# A helical minibinder against a PII-uridylyltransferase domain protein

The starting design is an 87-residue minibinder that rests its first two helices on a largely helical, tyrosine-rich target surface. The target is a PII-uridylyltransferase/glutamine-synthetase adenylyltransferase domain-containing protein from unclassified Deltaproteobacteria. All structures and binding effects here are computed, not measured.

Target: MNLEECSNLPGWELVEKGICDLRDGRLTEHSWLVTCAVTRLRALGLEIPNAEAGSTEAELQLYRLLVSSEVSDPYYRYNSMLRRLVSFEQALEAVVWRERRAAASDRPELASVQSS

Starting design: SKSKRKKVKKLMPKQMLEFLELASKTSVSDPKKYKILKDQQRDVKRDFGDIGDLIQSDDEDVDFDKLEKKLKKVGKRAKKIFKKAKQ

Folding the sequences together gives this model.
């Protein structure tokens, strides 16, 4: 999955920024947001460098940054960012499943493996 | 009132931060206990979300004294689930 295929998906602007920040070694609200979902995003085909899968610390670090930034409502912003991430994941999943279904039609051998 | 809304709005980040700190520090090796803890955390997150939505709403009928009590109860429950998980 390349970056141009993602550019029209809702929430891509947060995910792209998070990936760029991770690549550059910057620990930002966007880098922690992407890290929260790194296992899922990698399973959907994104290349995400420098993020530890399965870390429960990412949510904590994201929320700490939002609290320290003195935004008026850190909880609301935290949820807003997570909702946008979930929207992106759902949109990306739909693209990935459409592509997998098309590939299975072109390669019936793959489809028959599940039936045994 | 605005004053009661502001009190709950300030308390919310403190309670959520404490919850996330506990979640990050608590490890459970037993797969069944781990699943129970994750389900309980999901329920706690949902309850925080419901409170947050009421804080942000324009609904003048919201009883912020009850909401503050609910927030404290959710925070207390959050501490209990991690305490039990360490056993």
């Amino acid at each position: 999955m390349n970056l141009e295929e993602c550019s029209n998906l809702p929430g891509w602007e947060l995910v792209e920024k998070g990936i760029c920040d991770l690549r550059d070694g910057r620990l930002t609200e966007h880098s922690w947001l992407v890290t929260c979902a790194v296992t899922r995003l990698r399973a959907l085909g994104l290349e995400i460098p420098n993020a530890e899968a399965g870390s429960t610390e990412a949510e904590l670090q994201l929320y700490r940054l939002l609290v320290s930034s003195e935004v008026s409502d850190p909880y609301y912003r935290y949820n807003s960012m997570l909702r946008r991430l979930v929207s992106f994941e759902q949109a990306l999943e739909a693209v990935v499943w459409r592509e997998r279904r098309a590939a299975a039609s072109d390669r019936p051998e793959l489809a028959s493996v599940q039936s045994s | 009132s605005k004053s009661k809304r502001k009190k709950v709005k300030k308390l919310m980040p403190k309670q959520m931060l404490e919850f996330l700190e506990l979640a990050s520090k608590t490890s459970v090796s037993d797969p069944k206990k781990y699943k129970i803890l994750k389900d309980q955390q999901r329920d706690v997150k949902r309850d925080f979300g419901d409170i947050g939505d009421l804080i942000q709403s324009d609904d003048e009928d919201v009883d912020f004294d009850k909401l503050e009590k609910k927030l404290k109860k959710v925070g207390k429950r959050a501490k209990k689930i991690f305490k039990k998980a360490k056993q």

On binder helix 1, M12, P13, M16, L17 and L20 cover a patch formed mainly by target L60, Y63, P74, Y75 and Y78. Binder E21, K45 and D53 form salt bridges with target R64, E59 and R83, respectively. On helix 2, the G49 backbone hydrogen-bonds to target Y75, and Q56 to target D73. Every change is made to the binder, starting from the incumbent, the best design so far.

## 1. M12→L, A23→Q, E60→P

Binder M12 lies against target Y75, A23 grazes target T56, and the binder's loop residue E60 has no stable contact. Predicted binding is enhanced by these changes, and the variant becomes the incumbent.

L12 keeps the Y75 contact, Q23 hydrogen-bonds to target E59, and P13 and S24 gain backbone hydrogen bonds to target Y63 and T56. These bonds may help, but no change can be credited alone.

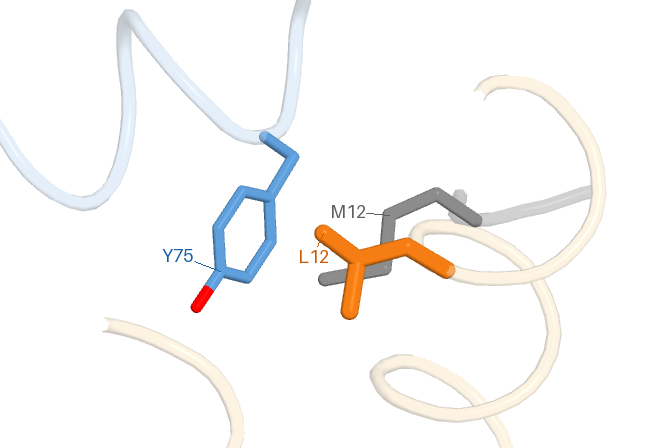
M12→L beside target Y75, with the old side chain gray, the new one orange and the target blue. Each close-up shows one of several predicted models, with close polar atoms joined by dashes; the discussion ignores those that don't recur across predictions.

## 2. L20→H, S24→A, G49→A

Binder L20 sits against target E59, L60 and Y63, and S24 against target E57. The S24 and G49 backbones bond to target T56 and Y75. Swap in these changes and the binder is predicted to end up far weaker.

No reliable bound arrangement emerges. Polar histidine may suit leucine's hydrophobic site poorly, although the alanines could also be responsible.

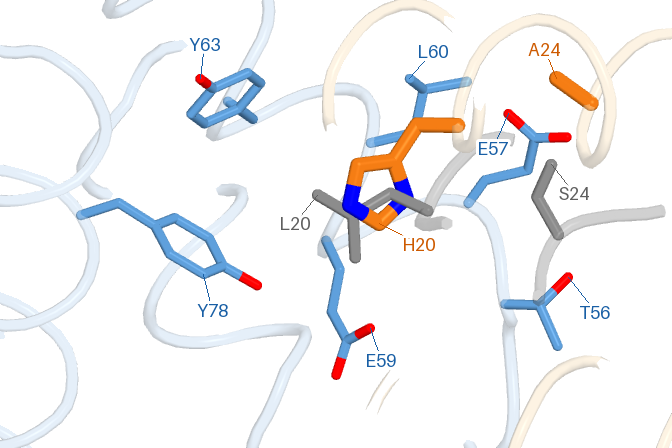
L20→H and S24→A near target T56, E57, L60 and Y63.

## 3. K9→D, Q23→F, S24→T

In the incumbent, K9 brushes target D73, Q23 bonds to target E59, and S24 meets target T56 and E57. With these changes, computed affinity falls sharply.

The binder cannot be placed with confidence. Repulsion between D9 and target D73 is one possible cause, and crowding by the larger residues at 23 and 24 is another.

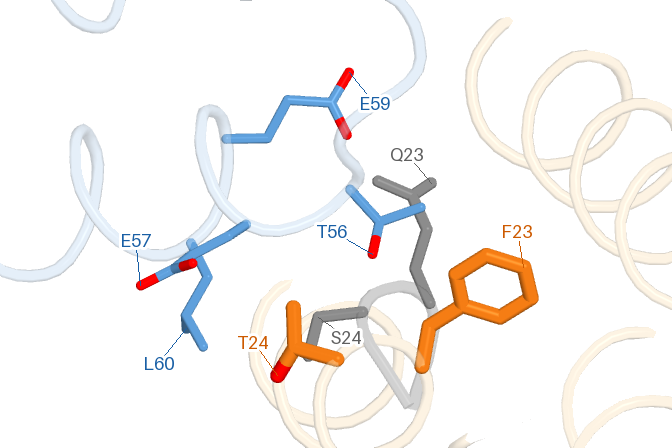
S24→T and Q23→F near target T56, E57, E59 and L60.

## 4. L12→I, L17→A, E21→Q

Binder L12 and L17 contact target Y75 and Y63, while E21 rests on target L60 and pairs with R64. In predicted binding, this variant is a large step backward.

I12 and A17 still reach their tyrosines, and L20 adds target Y78, but neutral Q21 only skims its former partners. The lost salt bridge and alanine's smaller hydrophobic surface are plausible costs.

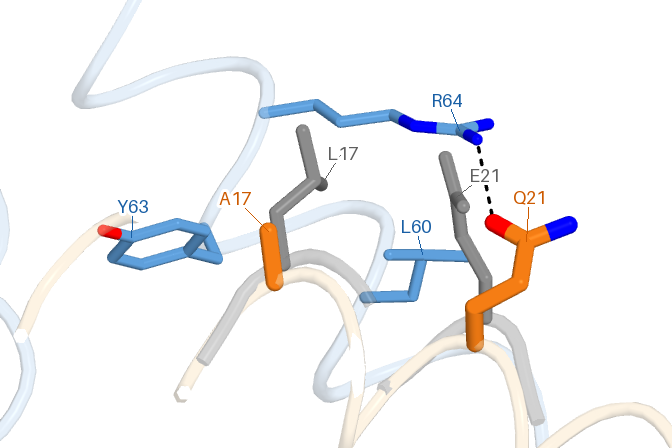
L17→A and E21→Q with target L60, Y63 and R64.

## 5. L12→V, L20→F, D53→W

Binder L12 touches target Y75, L20 covers target E59, L60 and Y63, and D53 pairs with target R83. For this variant, modelled affinity declines.

V12 retains Y75, F20 extends to target Y78, and P13 gains target P74. However, W53 hardly reaches R83, and the backbone bonds from P13 and S24 disappear. The added packing apparently fails to offset these polar losses.

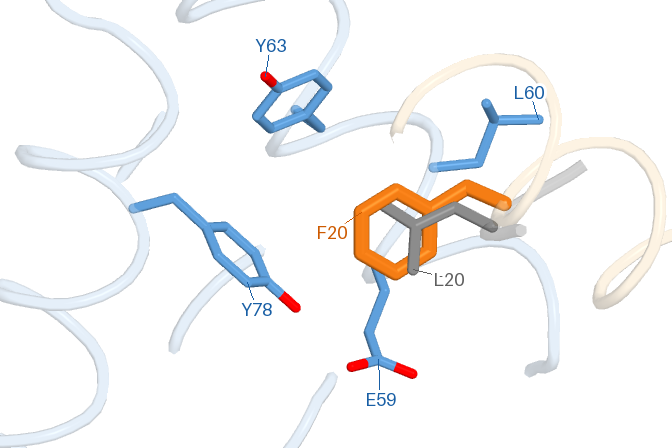
L20→F among target E59, L60, Y63 and Y78.

## 6. G49→Y

Here G49→Y is examined, at a helix 2 position whose backbone bonds to target Y75. Predicted binding is diminished by it.

Y49 keeps that bond and adds packing against target Y75 and N79, so the contacts do not explain the loss. A rigid, bulky ring may be awkward this close to the target.

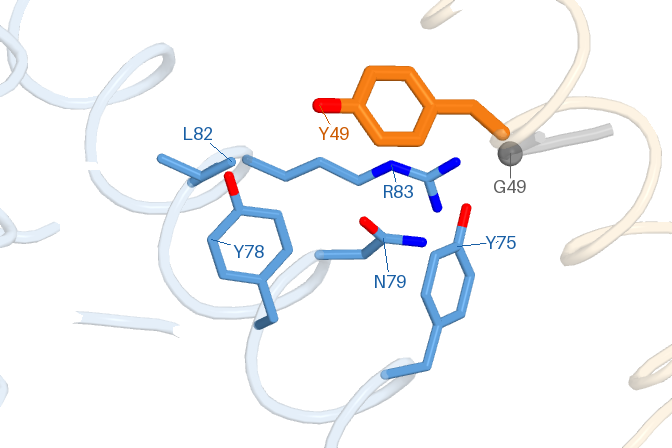
G49→Y with target Y75, Y78, N79, L82 and R83.

## 7. M16→F

Binder M16 nestles among target Y63, Y75 and Y78. Swap in phenylalanine and the design is predicted to bind far more strongly, making it the incumbent.

F16 touches the same tyrosines, and its ring probably fills the aromatic pocket better than flexible methionine does. Further along the helix, Q23 settles against target T56, and S24 trades its backbone bond to T56 for a hydrogen bond to target E57.

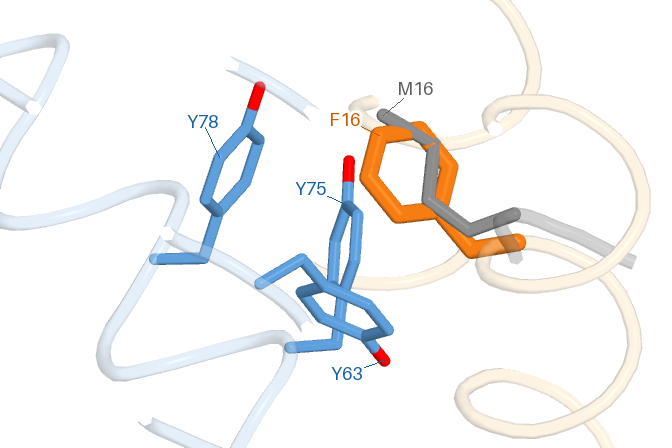
M16→F among target Y63, Y75 and Y78.

## 8. S24→V

Binder S24 now hydrogen-bonds to target E57. With S24→V, expected affinity falls steeply.

No dependable complex is obtained. Valine lacks the hydroxyl and adds a branch. Since the earlier variants carrying alanine or threonine here also failed to settle, the site may require both small size and a hydroxyl.

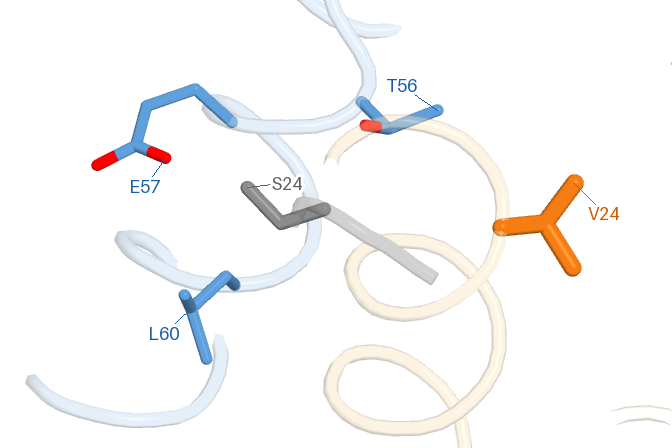
S24→V, overlaid on the earlier design's pose, near target T56, E57 and L60.

## 9. P13→N, K25→S, I36→L

Binder P13 touches target P74 and makes a backbone bond to target Y63, whereas K25 and I36 have no lasting contact. In computed binding, the variant is an improvement, and all three changes are carried forward.

N13 preserves proline's contacts and adds hydrogen bonds to target Y63 and the backbone of target Y75. S25 and L36 remain unengaged. The new amide offers a plausible explanation, though its effect is not isolated.

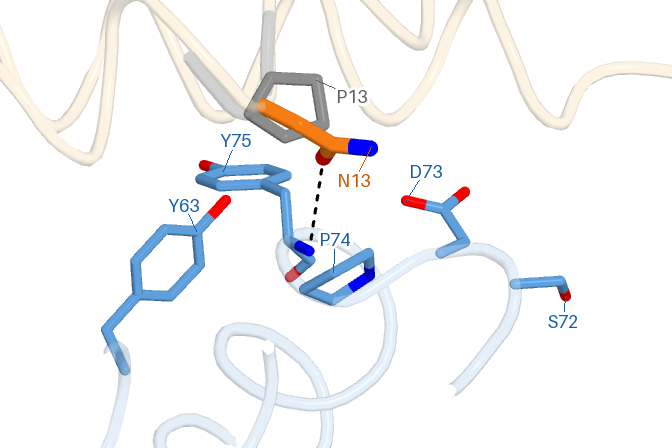
P13→N with target Y63, P74 and Y75.

## 10. K9→E, L12→F, L20→H

Binder K9 now forms a salt bridge with target D73. L12 meets target Y75, and L20 meets target E59, L60 and Y63. For this variant, predicted affinity declines greatly.

E9 disengages, probably repelled by D73. F12 keeps Y75, and H20 exchanges E59 for target Y78. Despite new contacts with target T56 and R64, N13 loses its backbone-mediated bonds and binder F48 leaves Y75, suggesting a disturbed fit around the tyrosines.

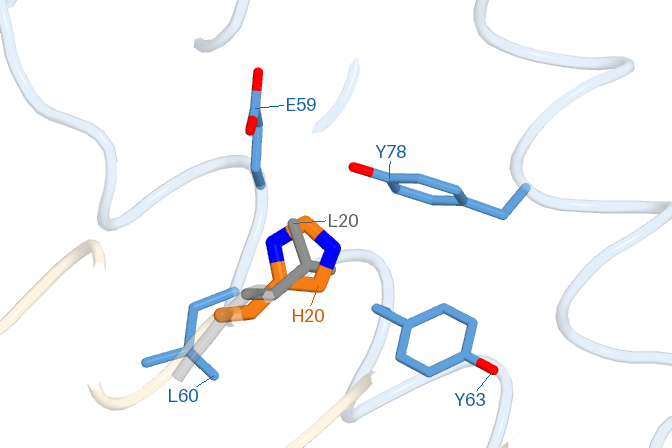
L20→H among target E59, L60, Y63 and Y78.

## 11. F16→Y, L17→F, K45→R

Binder F16 occupies the tyrosine pocket, L17 touches target Y63, and K45 pairs with target E59. Modelled binding is diminished by these changes.

Y16 holds the pocket and F17 spreads onto target L60 and R64, but R45 merely grazes target Y75. The salt bridges to target E59 and R64 vanish, as does F48's contact with Y75, which may outweigh the broader packing.

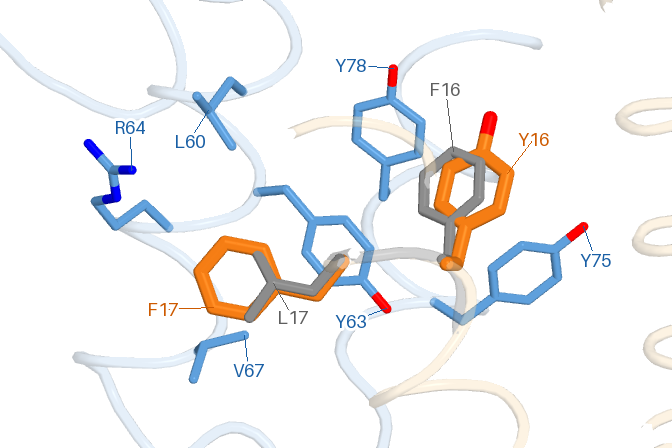
F16→Y and L17→F with target L60, Y63, R64, Y75 and Y78.

## 12. Q23→A

Binder Q23 leans on target T56 and bonds to target E59. Swap in alanine and the design is predicted to bind much like the incumbent, so Q23 stays.

A23 scarcely reaches T56, while binder K38 gains a hydrogen bond to it. Either this compensates, or the glutamine's contacts contribute little.

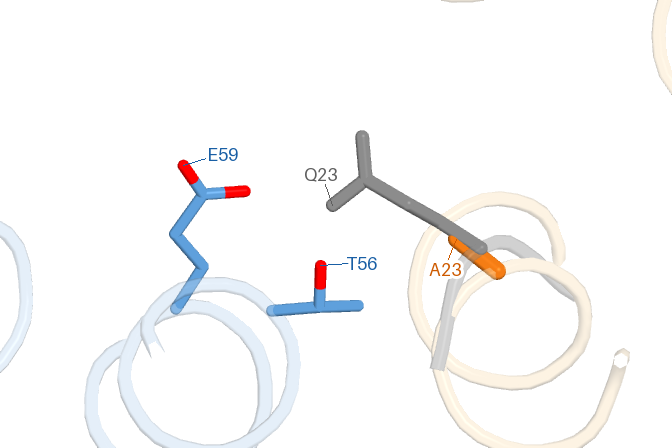
Q23→A beside target T56 and E59.

## 13. K9→I, K45→L, F48→A

Binder K9 and K45 pair with target D73 and E59, and F48 rests on target Y75. With these changes, computed affinity falls a long way.

I9 still touches D73, and N13 gains a bond to it, but L45 and A48 only brush Y75. Both lysine bridges are gone, along with that from D53 to target R83. Lost charge pairing and reduced aromatic packing could each contribute.

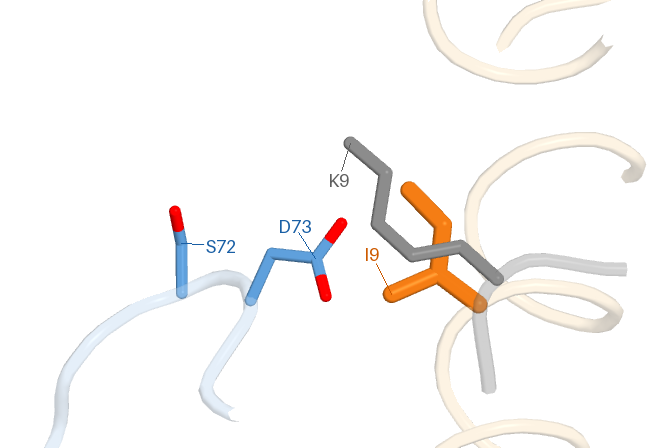
K9→I beside target S72 and D73.

## 14. F16→M, E21→D, Q23→H

Binder F16 fills the tyrosine pocket, E21 engages target L60 and R64, and Q23 engages target T56 and E59. In predicted binding, the variant is a major step backward.

M16 keeps the tyrosine contacts, but D21 and H23 make only glancing ones. L17 gains R64, while N13 loses its backbone bond to target Y63. Reversing the favorable change at 16 probably hurts, and aspartate seems too short to pair with R64.

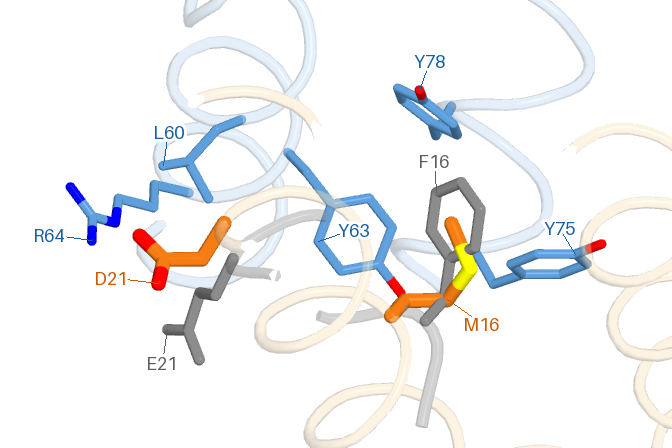
F16→M and E21→D with target L60, Y63, R64, Y75 and Y78.

## 15. G49→Q

Binder G49 contacts target Y75 through its backbone. For the G49→Q variant, modelled affinity holds about steady, and glycine is retained.

Q49 keeps the backbone bond, hydrogen-bonds to target N79, and lies against N79 and R83. Its flexibility may let it fit better than tyrosine, with the cost of ordering and desolvating it cancelling any gain.

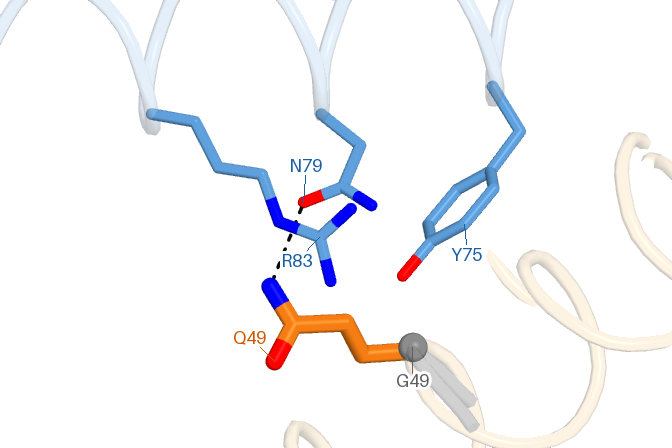
G49→Q with target Y75, N79 and R83.

## 16. N13→W, F16→W, D53→Y

Binder N13 bonds to target Y63 and Y75 and touches P74, F16 sits in the pocket, and D53 pairs with target R83. Predicted binding is essentially unaffected by these changes, and the incumbent stands.

W13 keeps the backbone bond to Y63, covers target S72 to P74, and bonds to D73. W16 retains the pocket, but Y53 disengages. Binder F48 trades packing for a backbone bond to Y75, and Q56 leaves target Y76. Gains and losses may balance.

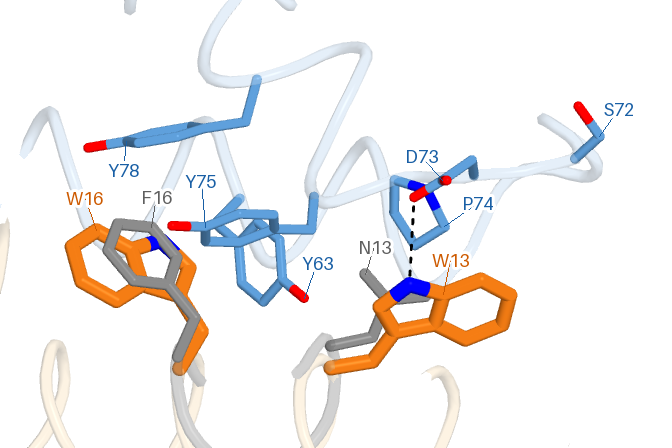
N13→W and F16→W with target Y63, S72, D73, P74, Y75 and Y78.

## The final design and what the target favors

The best design is variant 9, which carries M12→L, P13→N, M16→F, A23→Q, K25→S, I36→L and E60→P. It is predicted to bind far better than the start, with a confidently modelled interface.

Final design: SKSKRKKVKKLLNKQFLEFLELQSSTSVSDPKKYKLLKDQQRDVKRDFGDIGDLIQSDDPDVDFDKLEKKLKKVGKRAKKIFKKAKQ

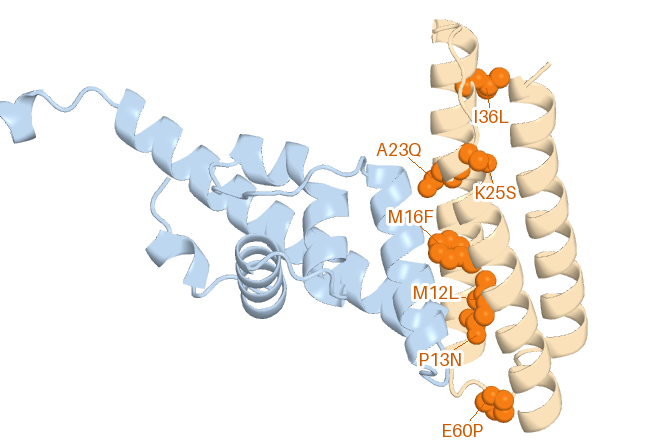
The final complex, with the target pale blue, the binder pale orange and side chains that differ from the start as orange spheres.

The predictions favor a hydrophobic core against target Y63, Y75 and Y78. Phenylalanine at binder position 16 gives the clearest gain, flanked by F48 and leucines at 12, 17 and 20. Beside this core, they favor serine at 24 and are consistent with a hydrogen-bonding asparagine at 13. At the rim, they favor complementary charges, with binder K9, E21, K45 and D53 facing target D73, R64, E59 and R83, although none is tested alone.

Binder position 23 tolerates glutamine or alanine, and 49 glycine or glutamine. The predictions disfavor valine at 24 and tyrosine at 49 and, on evidence from combined changes, histidine at 20, acids at 9 and loss of the E21 or K45 salt bridge. Extra contacts alone do not ensure stronger predicted binding.